# Mutations of a minibinder against a Branchiibius protein-tyrosine-phosphatase

## The starting interface

The starting design was a helical minibinder of 63 residues, directed at a protein-tyrosine-phosphatase from Branchiibius. All structures and binding outcomes described here were computed, and none was measured experimentally.

Target sequence: MSGILVVCTGNVCRSPYVERLLAAALPGVSVSSAGTMALVGDDIEPRVKAQLLERGVNAMGFASRQLQPALAEGADLVITASREHQRKVLRMAPRAMRRTFTLRELADALAADAPVHADGSGLAGVVARAVALRGRGPSRSDDECTVPDPYGRPGEVVAAMSAYVDETLPPIIRAIEVAGTAPSTGQQ

Starting binder sequence: METAEERRNRLFYRALFELYRKYKDGFTPEMADEVRREVEAIPKKYKMSGTEKYQNIQLFNLQ

The two are predicted to dock like this:
Amino acid sequence: MSGILVVCTGNVCRSPYVERLLAAALPGVSVSSAGTMALVGDDIEPRVKAQLLERGVNAMGFASRQLQPALAEGADLVITASREHQRKVLRMAPRAMRRTFTLRELADALAADAPVHADGSGLAGVVARAVALRGRGPSRSDDECTVPDPYGRPGEVVAAMSAYVDETLPPIIRAIEVAGTAPSTGQQ
Amino acid sequence: METAEERRNRLFYRALFELYRKYKDGFTPEMADEVRREVEAIPKKYKMSGTEKYQNIQLFNLQ
């Protein structure tokens, strides 16, 4: 198994949103999602699904699923919606430490201007670069690393989730796109 | 078509999710015994077995 795994709690709001946006932006990359306490079998939350559809992003054929160790162990990159989710992933899959990031931390690492030598190409090279740059960005609180959770909450929280994701996804998408179109050099 | 095992699994994780949501913002120390009892009751109610399912519950419900 390979590709990107996105993790939140219920797998109906935050992780499906990020999954489907990444999949749309990165057609050559396998992207999936799971929940730490998933609403197994549910579709994407209706308001989140509507936002995806309004953006022209495929929101069909989704069914939430429970995070299992094998999913985290098999992923090339794990993106979590919070440090709490990150801790849970690492508890079940400790060897995934160097490829598991909160969305904010990953965005901070990949937004850095400084060139860094990192082994590997494609997605593996992006991950290696993110590890090398870990902790070099802004200092972030747990709350700042938490994607707003709209489940059971008013529409302004859905908008806050969308804004948070719009702010954090671009450097990640850009880094992966560049790695997919460049010769293998180990630089991102 | 959902099998009986799939339905039981779905209902189990839904119950766990709802309990997590009930207490995710915290609970008082005097509530701790009640919270533990509620957490422990869910696997019994759905007669869940299998080491992996219980390990996942313990991992995600603690803390």
């Amino acid at each position: 198994m390979s590709g990107i795994l996105v993790v939140c709690t219920g797998n109906v709001c935050r992780s499906p949103y990020v999954e489907r946006l990444l999949a749309a932006a990165l057609p050559g990359v396998s992207v999936s999602s799971a929940g730490t306490m998933a609403l197994v079998g549910d579709d994407i939350e209706p308001r989140v699904k509507a936002q995806l559809l309004e953006r022209g992003v495929n929101a069909m054929g989704f069914a939430s699923r429970q995070l299992q160790p094998a999913l985290a162990e098999g992923a090339d990159l794990v993106i979590t919606a919070s440090r709490e989710h990150q801790r849970k992933v690492l508890r079940m899959a400790p060897r995934a430490m160097r490829r598991t990031f909160t969305l904010r931390e990953l965005a901070d690492a990949l937004a850095a201007d400084a060139p860094v030598h990192a082994d590997g190409s494609g997605l593996a090279g992006v991950v290696a670069r993110a590890v090398a740059l870990r902790g070099r960005g802004p200092s972030r609180s747990d709350d700042e690393c938490t994607v707003p959770d709209p489940y059971g909450r008013p529409g302004e929280v859905v908008a806050a989730m969308s804004a948070y994701v719009d702010e954090t996804l671009p450097p990640i998408i850009r880094a992966i796109e560049v790695a997919g179109t460049a010769p293998s050099t180990g630089q991102q | 078509m959902e099998t009986a095992e799939e339905r039981r699994n779905r209902l189990f994780y839904r119950a766990l999710f709802e309990l997590y949501r009930k207490y995710k913002d915290g609970f008082t120390p005097e509530m701790a015994d009640e919270v533990r009892r509620e957490v422990e009751a869910i696997p019994k109610k759905y007669k869940m077995s299998g080491t992996e399912k219980y390990q996942n519950i313990q991992l995600f419900n603690l803390q």

Helix 1 of the binder lay across several target loops. Its Arg10 and Tyr13 met the target's Val40, while Arg14 formed a salt bridge with Asp42. Further along, Phe17 sat against the target's Thr9, Gly10, Leu39 and Tyr151, and Tyr20 hydrogen-bonded to Glu84. From binder helix 3, Leu59 reached the target's Met92 and Phe60 reached Met37.

Each mutant was made from, and compared with, the running best, initially this design.

## Helix 1 and the target loops

N9Q, in helix 1, underperformed in silico. The binder's Asn9 had only grazed the target's Val40. Glutamine keeps the amide and adds a methylene, but the mutant could not be placed reliably, and so marginal a contact does not explain the loss.

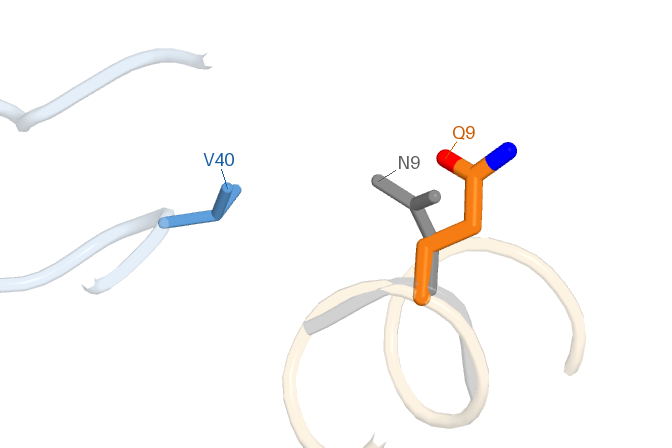
N9Q near the target's Val40, with the mutant overlaid on the earlier pose; in close-ups the old side chain is gray, the new one orange and target residues blue. Each close-up shows one of several predicted models, with close polar atoms joined by dashes; the text follows the consensus of the predictions, so the two can differ.

Y13I brought a predicted loss. The binder's Tyr13 had rested against the target's Val40 and Gln66, whereas isoleucine left the binding mode uncertain. A branched aliphatic group may be a poor substitute for a flat ring with a polar edge here.

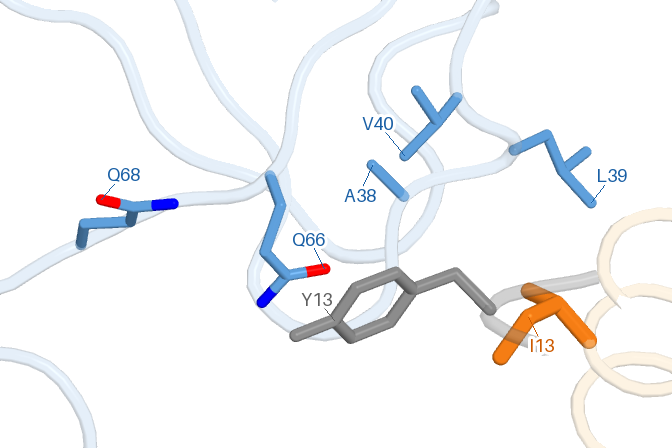
Y13I beside the target's Leu39, Val40 and Gln66.

The predicted effect of F17L was negative. Phe17, on helix 1, had spanned the target's Thr9, Gly10, Leu39 and Tyr151, and no dependable pose emerged with leucine. Hydrophobicity was retained, which suggests that the ring's size or shape mattered.

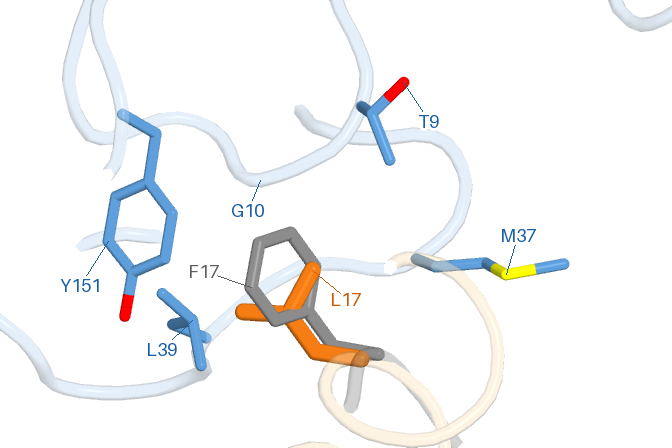
F17L overlaid on the earlier pose, with the target's Thr9, Gly10, Leu39 and Tyr151.

K24F also underperformed in silico. Lys24, further along helix 1, had been close to the target's Arg153, a potentially repulsive pairing of positive charges. Phenylalanine removed the binder's charge at that spot, but the resulting complex was too uncertain to show why the design fared worse.

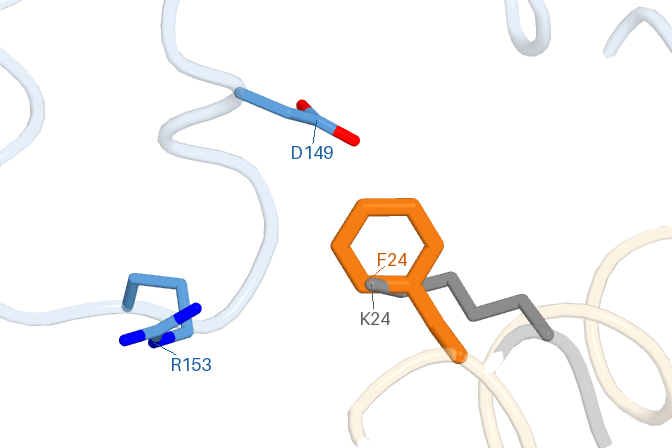
K24F near the target's Asp149 and Arg153.

## The margin of helix 3

N56H produced a predicted loss. The binder's Asn56 had no persistent contact with the target, and the bulkier histidine gave no trustworthy pose. The contacts offer no explanation.

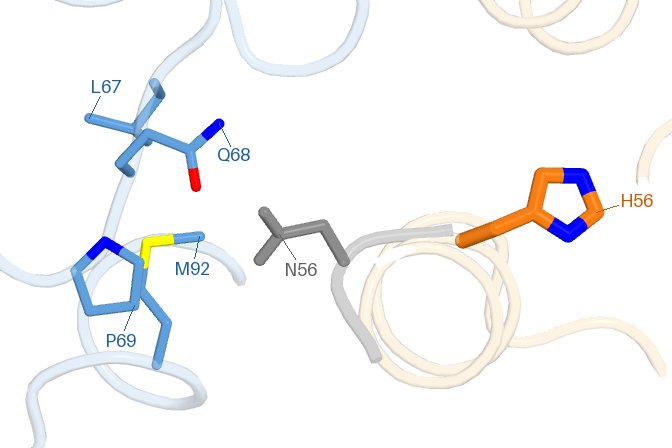
N56H overlaid on the earlier pose, near the target's Leu67, Gln68, Pro69 and Met92.

## The binding face of helix 1

F17M underperformed the running best in silico. Methionine is long and flexible, but it lacks the broad face that Phe17 had presented to the target's Leu39, Tyr151 and nearby residues. As with leucine, the binder's placement was unresolved.

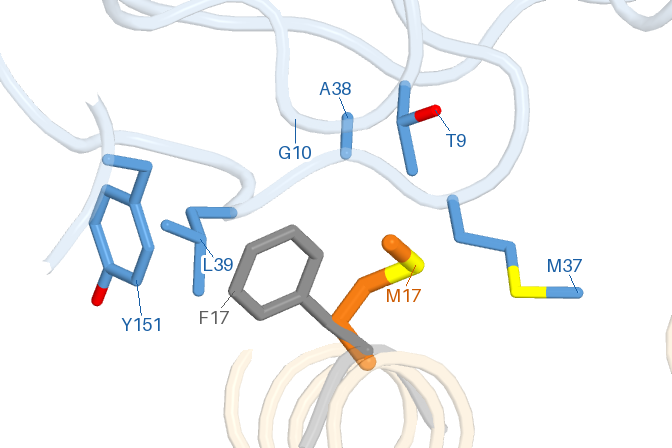
F17M overlaid on the earlier pose, among the target's Gly10, Met37, Leu39 and Tyr151.

K24Y left predicted binding about level, and was not retained. Like phenylalanine, tyrosine removed the binder's positive charge near the target's Arg153 without yielding a reliable pose. Since neither helped, relieving that repulsion with an aromatic residue appeared insufficient.

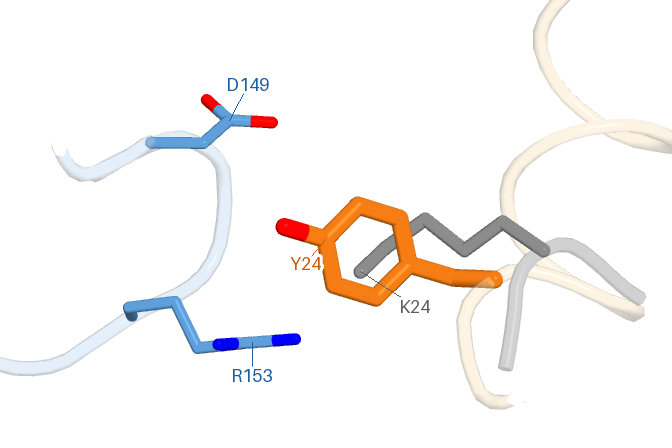
K24Y beside the target's Asp149 and Arg153.

For N9M, the predicted effect was negative. A hydrophobic side chain could in principle extend the faint contact between the binder's Asn9 and the target's Val40, but no credible arrangement was found. Both longer replacements at this position had fallen short, for reasons the contacts did not reveal.

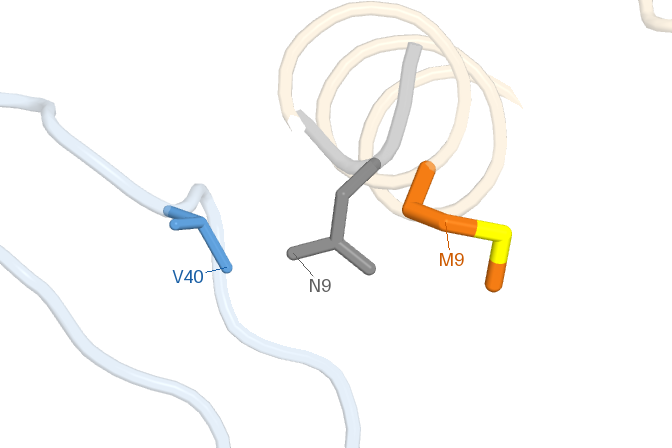
N9M next to the target's Val40.

F17I resulted in a predicted loss. Isoleucine concentrates its bulk near the backbone and probably could not cover the target surface from Thr9 to Tyr151 as the ring had. This remained an inference, because the mutant's pose was uncertain.

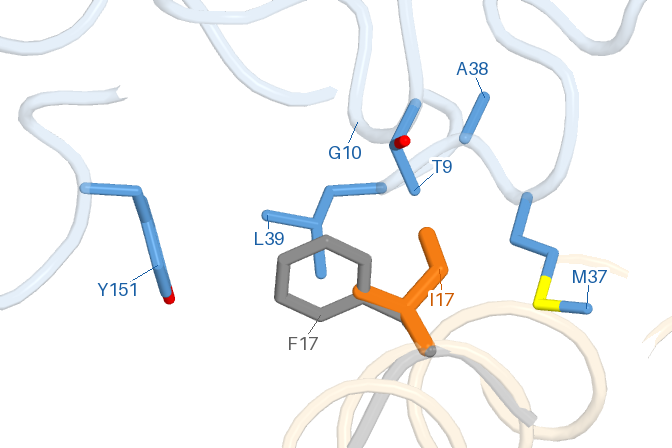
F17I overlaid on the earlier pose, with the target's Thr9, Gly10, Leu39 and Tyr151.

Y13H delivered a large predicted gain and became the running best. The binder's His13 kept tyrosine's contact with the target's Val40 but not that with Gln66. Elsewhere, Phe17 gained the target's Met37 and Tyr20 formed a hydrogen bond to Lys88, while Leu16 left Met37 and Lys24 no longer lay near Arg153.

Histidine, unlike isoleucine, preserves a flat, polar ring. Its smaller size relative to tyrosine may have let helix 1 settle more favorably against the loops.

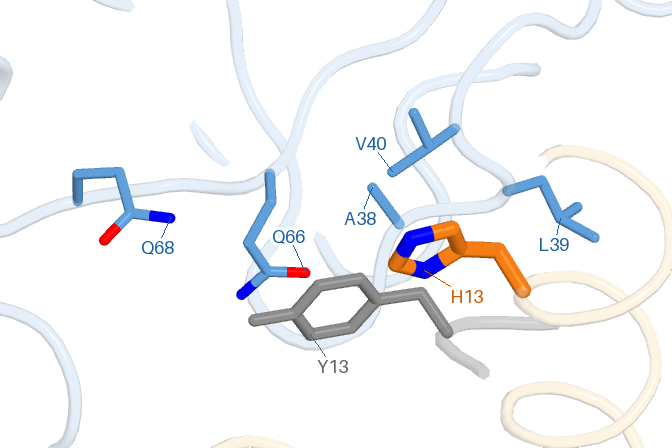
Y13H with the target's Leu39, Val40 and Gln66.

F17V, made on the Y13H background, caused a large predicted loss. The binder's Phe17 now touched the target's Met37 as well as Thr9, Gly10, Leu39 and Tyr151. With the much shorter valine the complex was poorly defined, consistent with the removal of a central anchor.

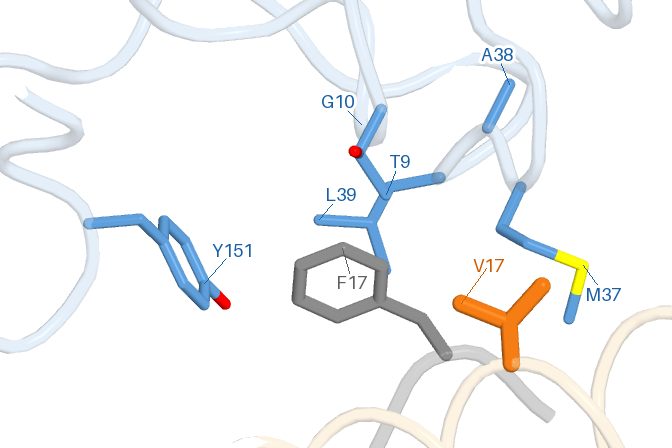
F17V among the target's Gly10, Met37, Leu39 and Tyr151.

Y20Q underperformed in silico. The binder's Tyr20 had lain against the target's Thr9 and Met37 and hydrogen-bonded to Lys88; glutamine kept only Met37. The binder's Phe17 also lost Met37, although Leu59 gained it. Glutamine can form hydrogen bonds, but it apparently could not replace a rigid ring that both covers surface and holds a hydroxyl within reach of the lysine.

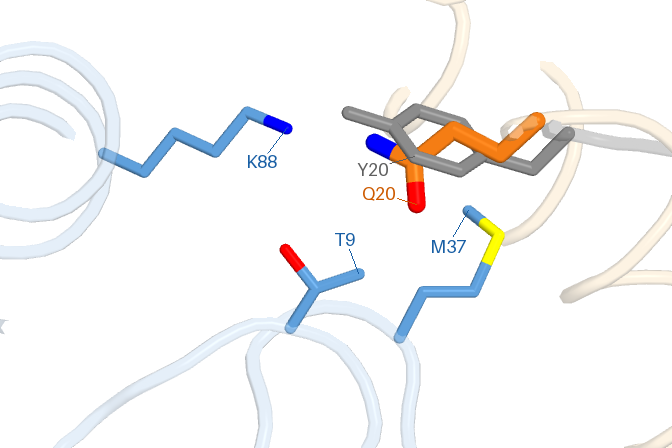
Y20Q with the target's Thr9, Met37 and Lys88.

## Helices 2 and 3 and the binder's tail

Q58M, in helix 3, strongly outperformed the running best in silico and was carried forward. Gln58 had made no lasting contact, whereas Met58 leaned against the target's Met37, and the binder's Leu16 returned to that same residue. Exchanging a polar amide for a flexible thioether probably gave this hydrophobic loop side chain a more compatible neighbor.

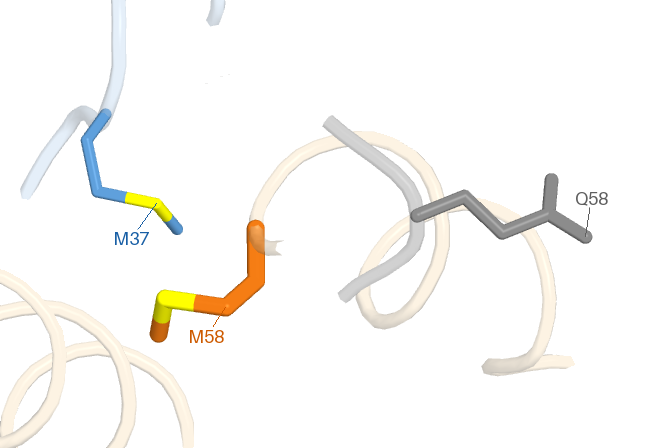
Q58M at the target's Met37, with the previous binder overlaid on the new pose.

P43V added a large predicted gain, making Y13H/P43V/Q58M the running best. Neither proline nor valine at this helix 2 position contacted the target consistently, and the binder's Leu16 lost its contact with the target's Met37. The interface therefore did not account for the result. Proline lacks the backbone NH used in helical hydrogen bonding, so an effect on the binder's own fold is one possibility.

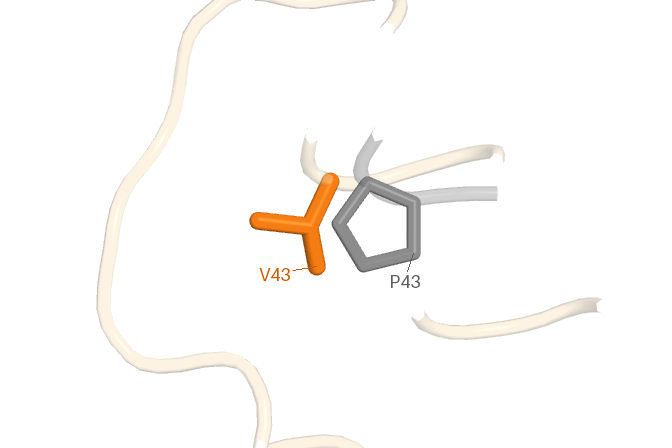
P43V, with no target residue close enough to be drawn.

F60L was roughly neutral in silico and was not kept. By this stage, Phe60 in binder helix 3 lay against the target's helical residues Lys88, Arg91 and Met92, with a hydrogen bond from its backbone to Arg91. Leucine preserved all of this except the Met92 contact, suggesting that the ring was dispensable here.

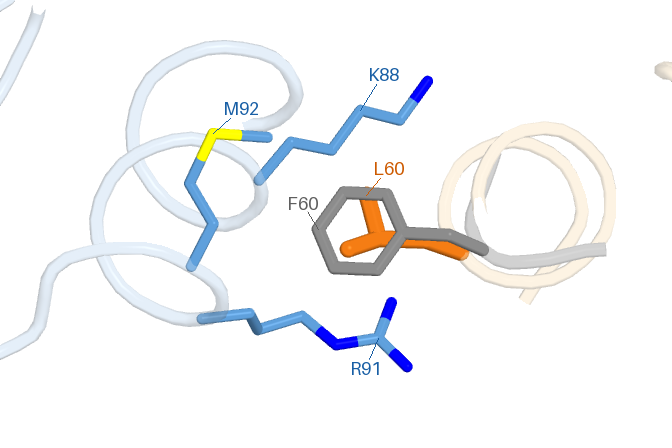
F60L against the target's Lys88, Arg91 and Met92.

Q63L made little difference to predicted binding, so glutamine stayed. At the binder's C-terminal tip, both side chains merely brushed the target's Arg91. There was probably too little contact for polarity to matter.

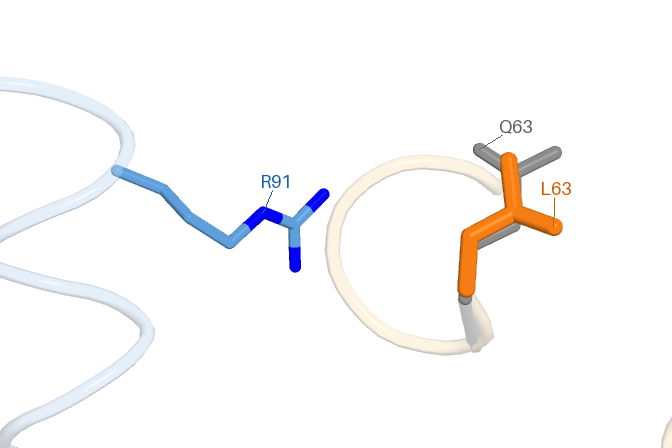
Q63L near the target's Arg91.

## Helix 1 at the Leu39 loop

R14K showed neither a clear predicted gain nor a loss, and Arg14 was retained. The binder's arginine had touched the target's Leu39 and formed a salt bridge with Asp42. Lysine kept Leu39 but exchanged the salt bridge for a hydrogen bond to the target's Tyr151, which may have compensated.

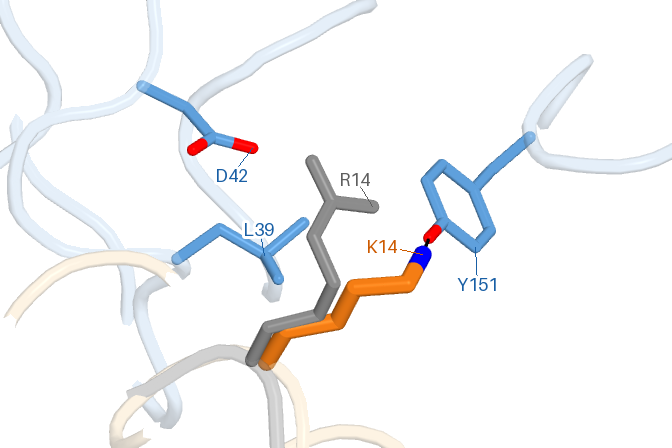
R14K with the target's Leu39, Asp42 and Tyr151.

The predicted effect of F17S was strongly negative. Where the binder's Phe17 had covered the target's Gly10, Met37, Leu39 and Tyr151, serine lay against Leu39 and hydrogen-bonded to the backbone of Met37 and Ala38. The binder shifted, and helix 3 lost contacts too: Ile57 left the target's Met37, and Phe60 lost both Met92 and its backbone hydrogen bond to Arg91. The new polar bonds apparently could not make up for the ring, which seemed to position the whole binder.

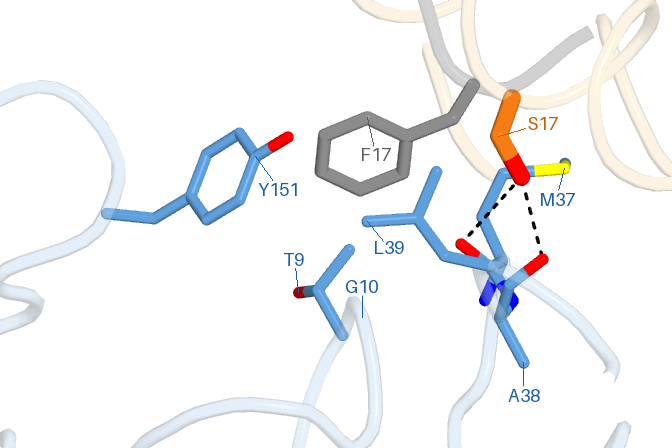
F17S among the target's Met37, Ala38, Leu39 and Tyr151.

## The interface as a whole

The best design overall was Y13H/P43V/Q58M. It far outperformed the starting design in silico, and its interface was predicted with confidence.

Final binder sequence: METAEERRNRLFHRALFELYRKYKDGFTPEMADEVRREVEAIVKKYKMSGTEKYQNIMLFNLQ

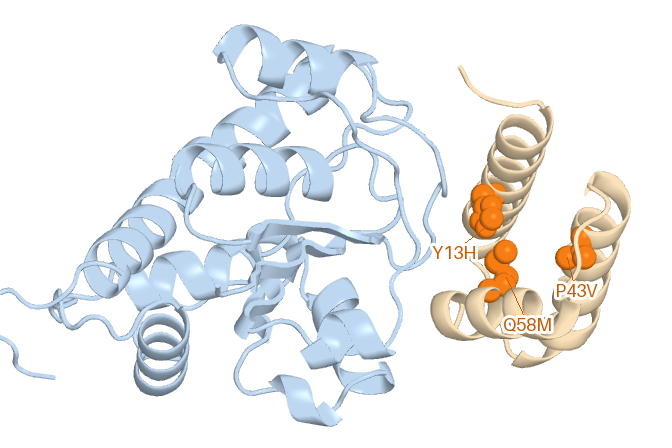
The final complex, with the target pale blue, the binder pale orange and the side chains that differ from the start shown as orange spheres.

## What the target wants from a binder

The predictions favored a large aromatic anchor at binder position 17, against the target's Gly10, Met37, Leu39 and Tyr151. They preferred tyrosine to glutamine at position 20, reaching the target's Thr9, Met37 and Lys88, and a compact polar ring, histidine, at position 13 beside Val40. The target's Met37 was a hub for both contacting helices, and suited the hydrophobic Met58 better than glutamine. Away from the interface, valine was preferred to proline at binder position 43.

Around this core, the binder's Arg10 and Arg14 paired with the target's Asp42, although lysine served about equally at position 14. Position 60 accepted either phenylalanine or leucine against the target's Lys88 and Arg91, and position 63 tolerated leucine. The binder's Arg21 met the target's Tyr151, Ile57 met Met37 and Gln66, and Asn61 hydrogen-bonded to Thr36 and Lys88, but these binder positions were never varied.

The predictions argued most consistently against replacing Phe17 with an aliphatic or small polar residue. On the starting design, they also disfavored isoleucine at position 13, glutamine or methionine at 9 and histidine at 56, and offered no benefit from an aromatic residue at 24.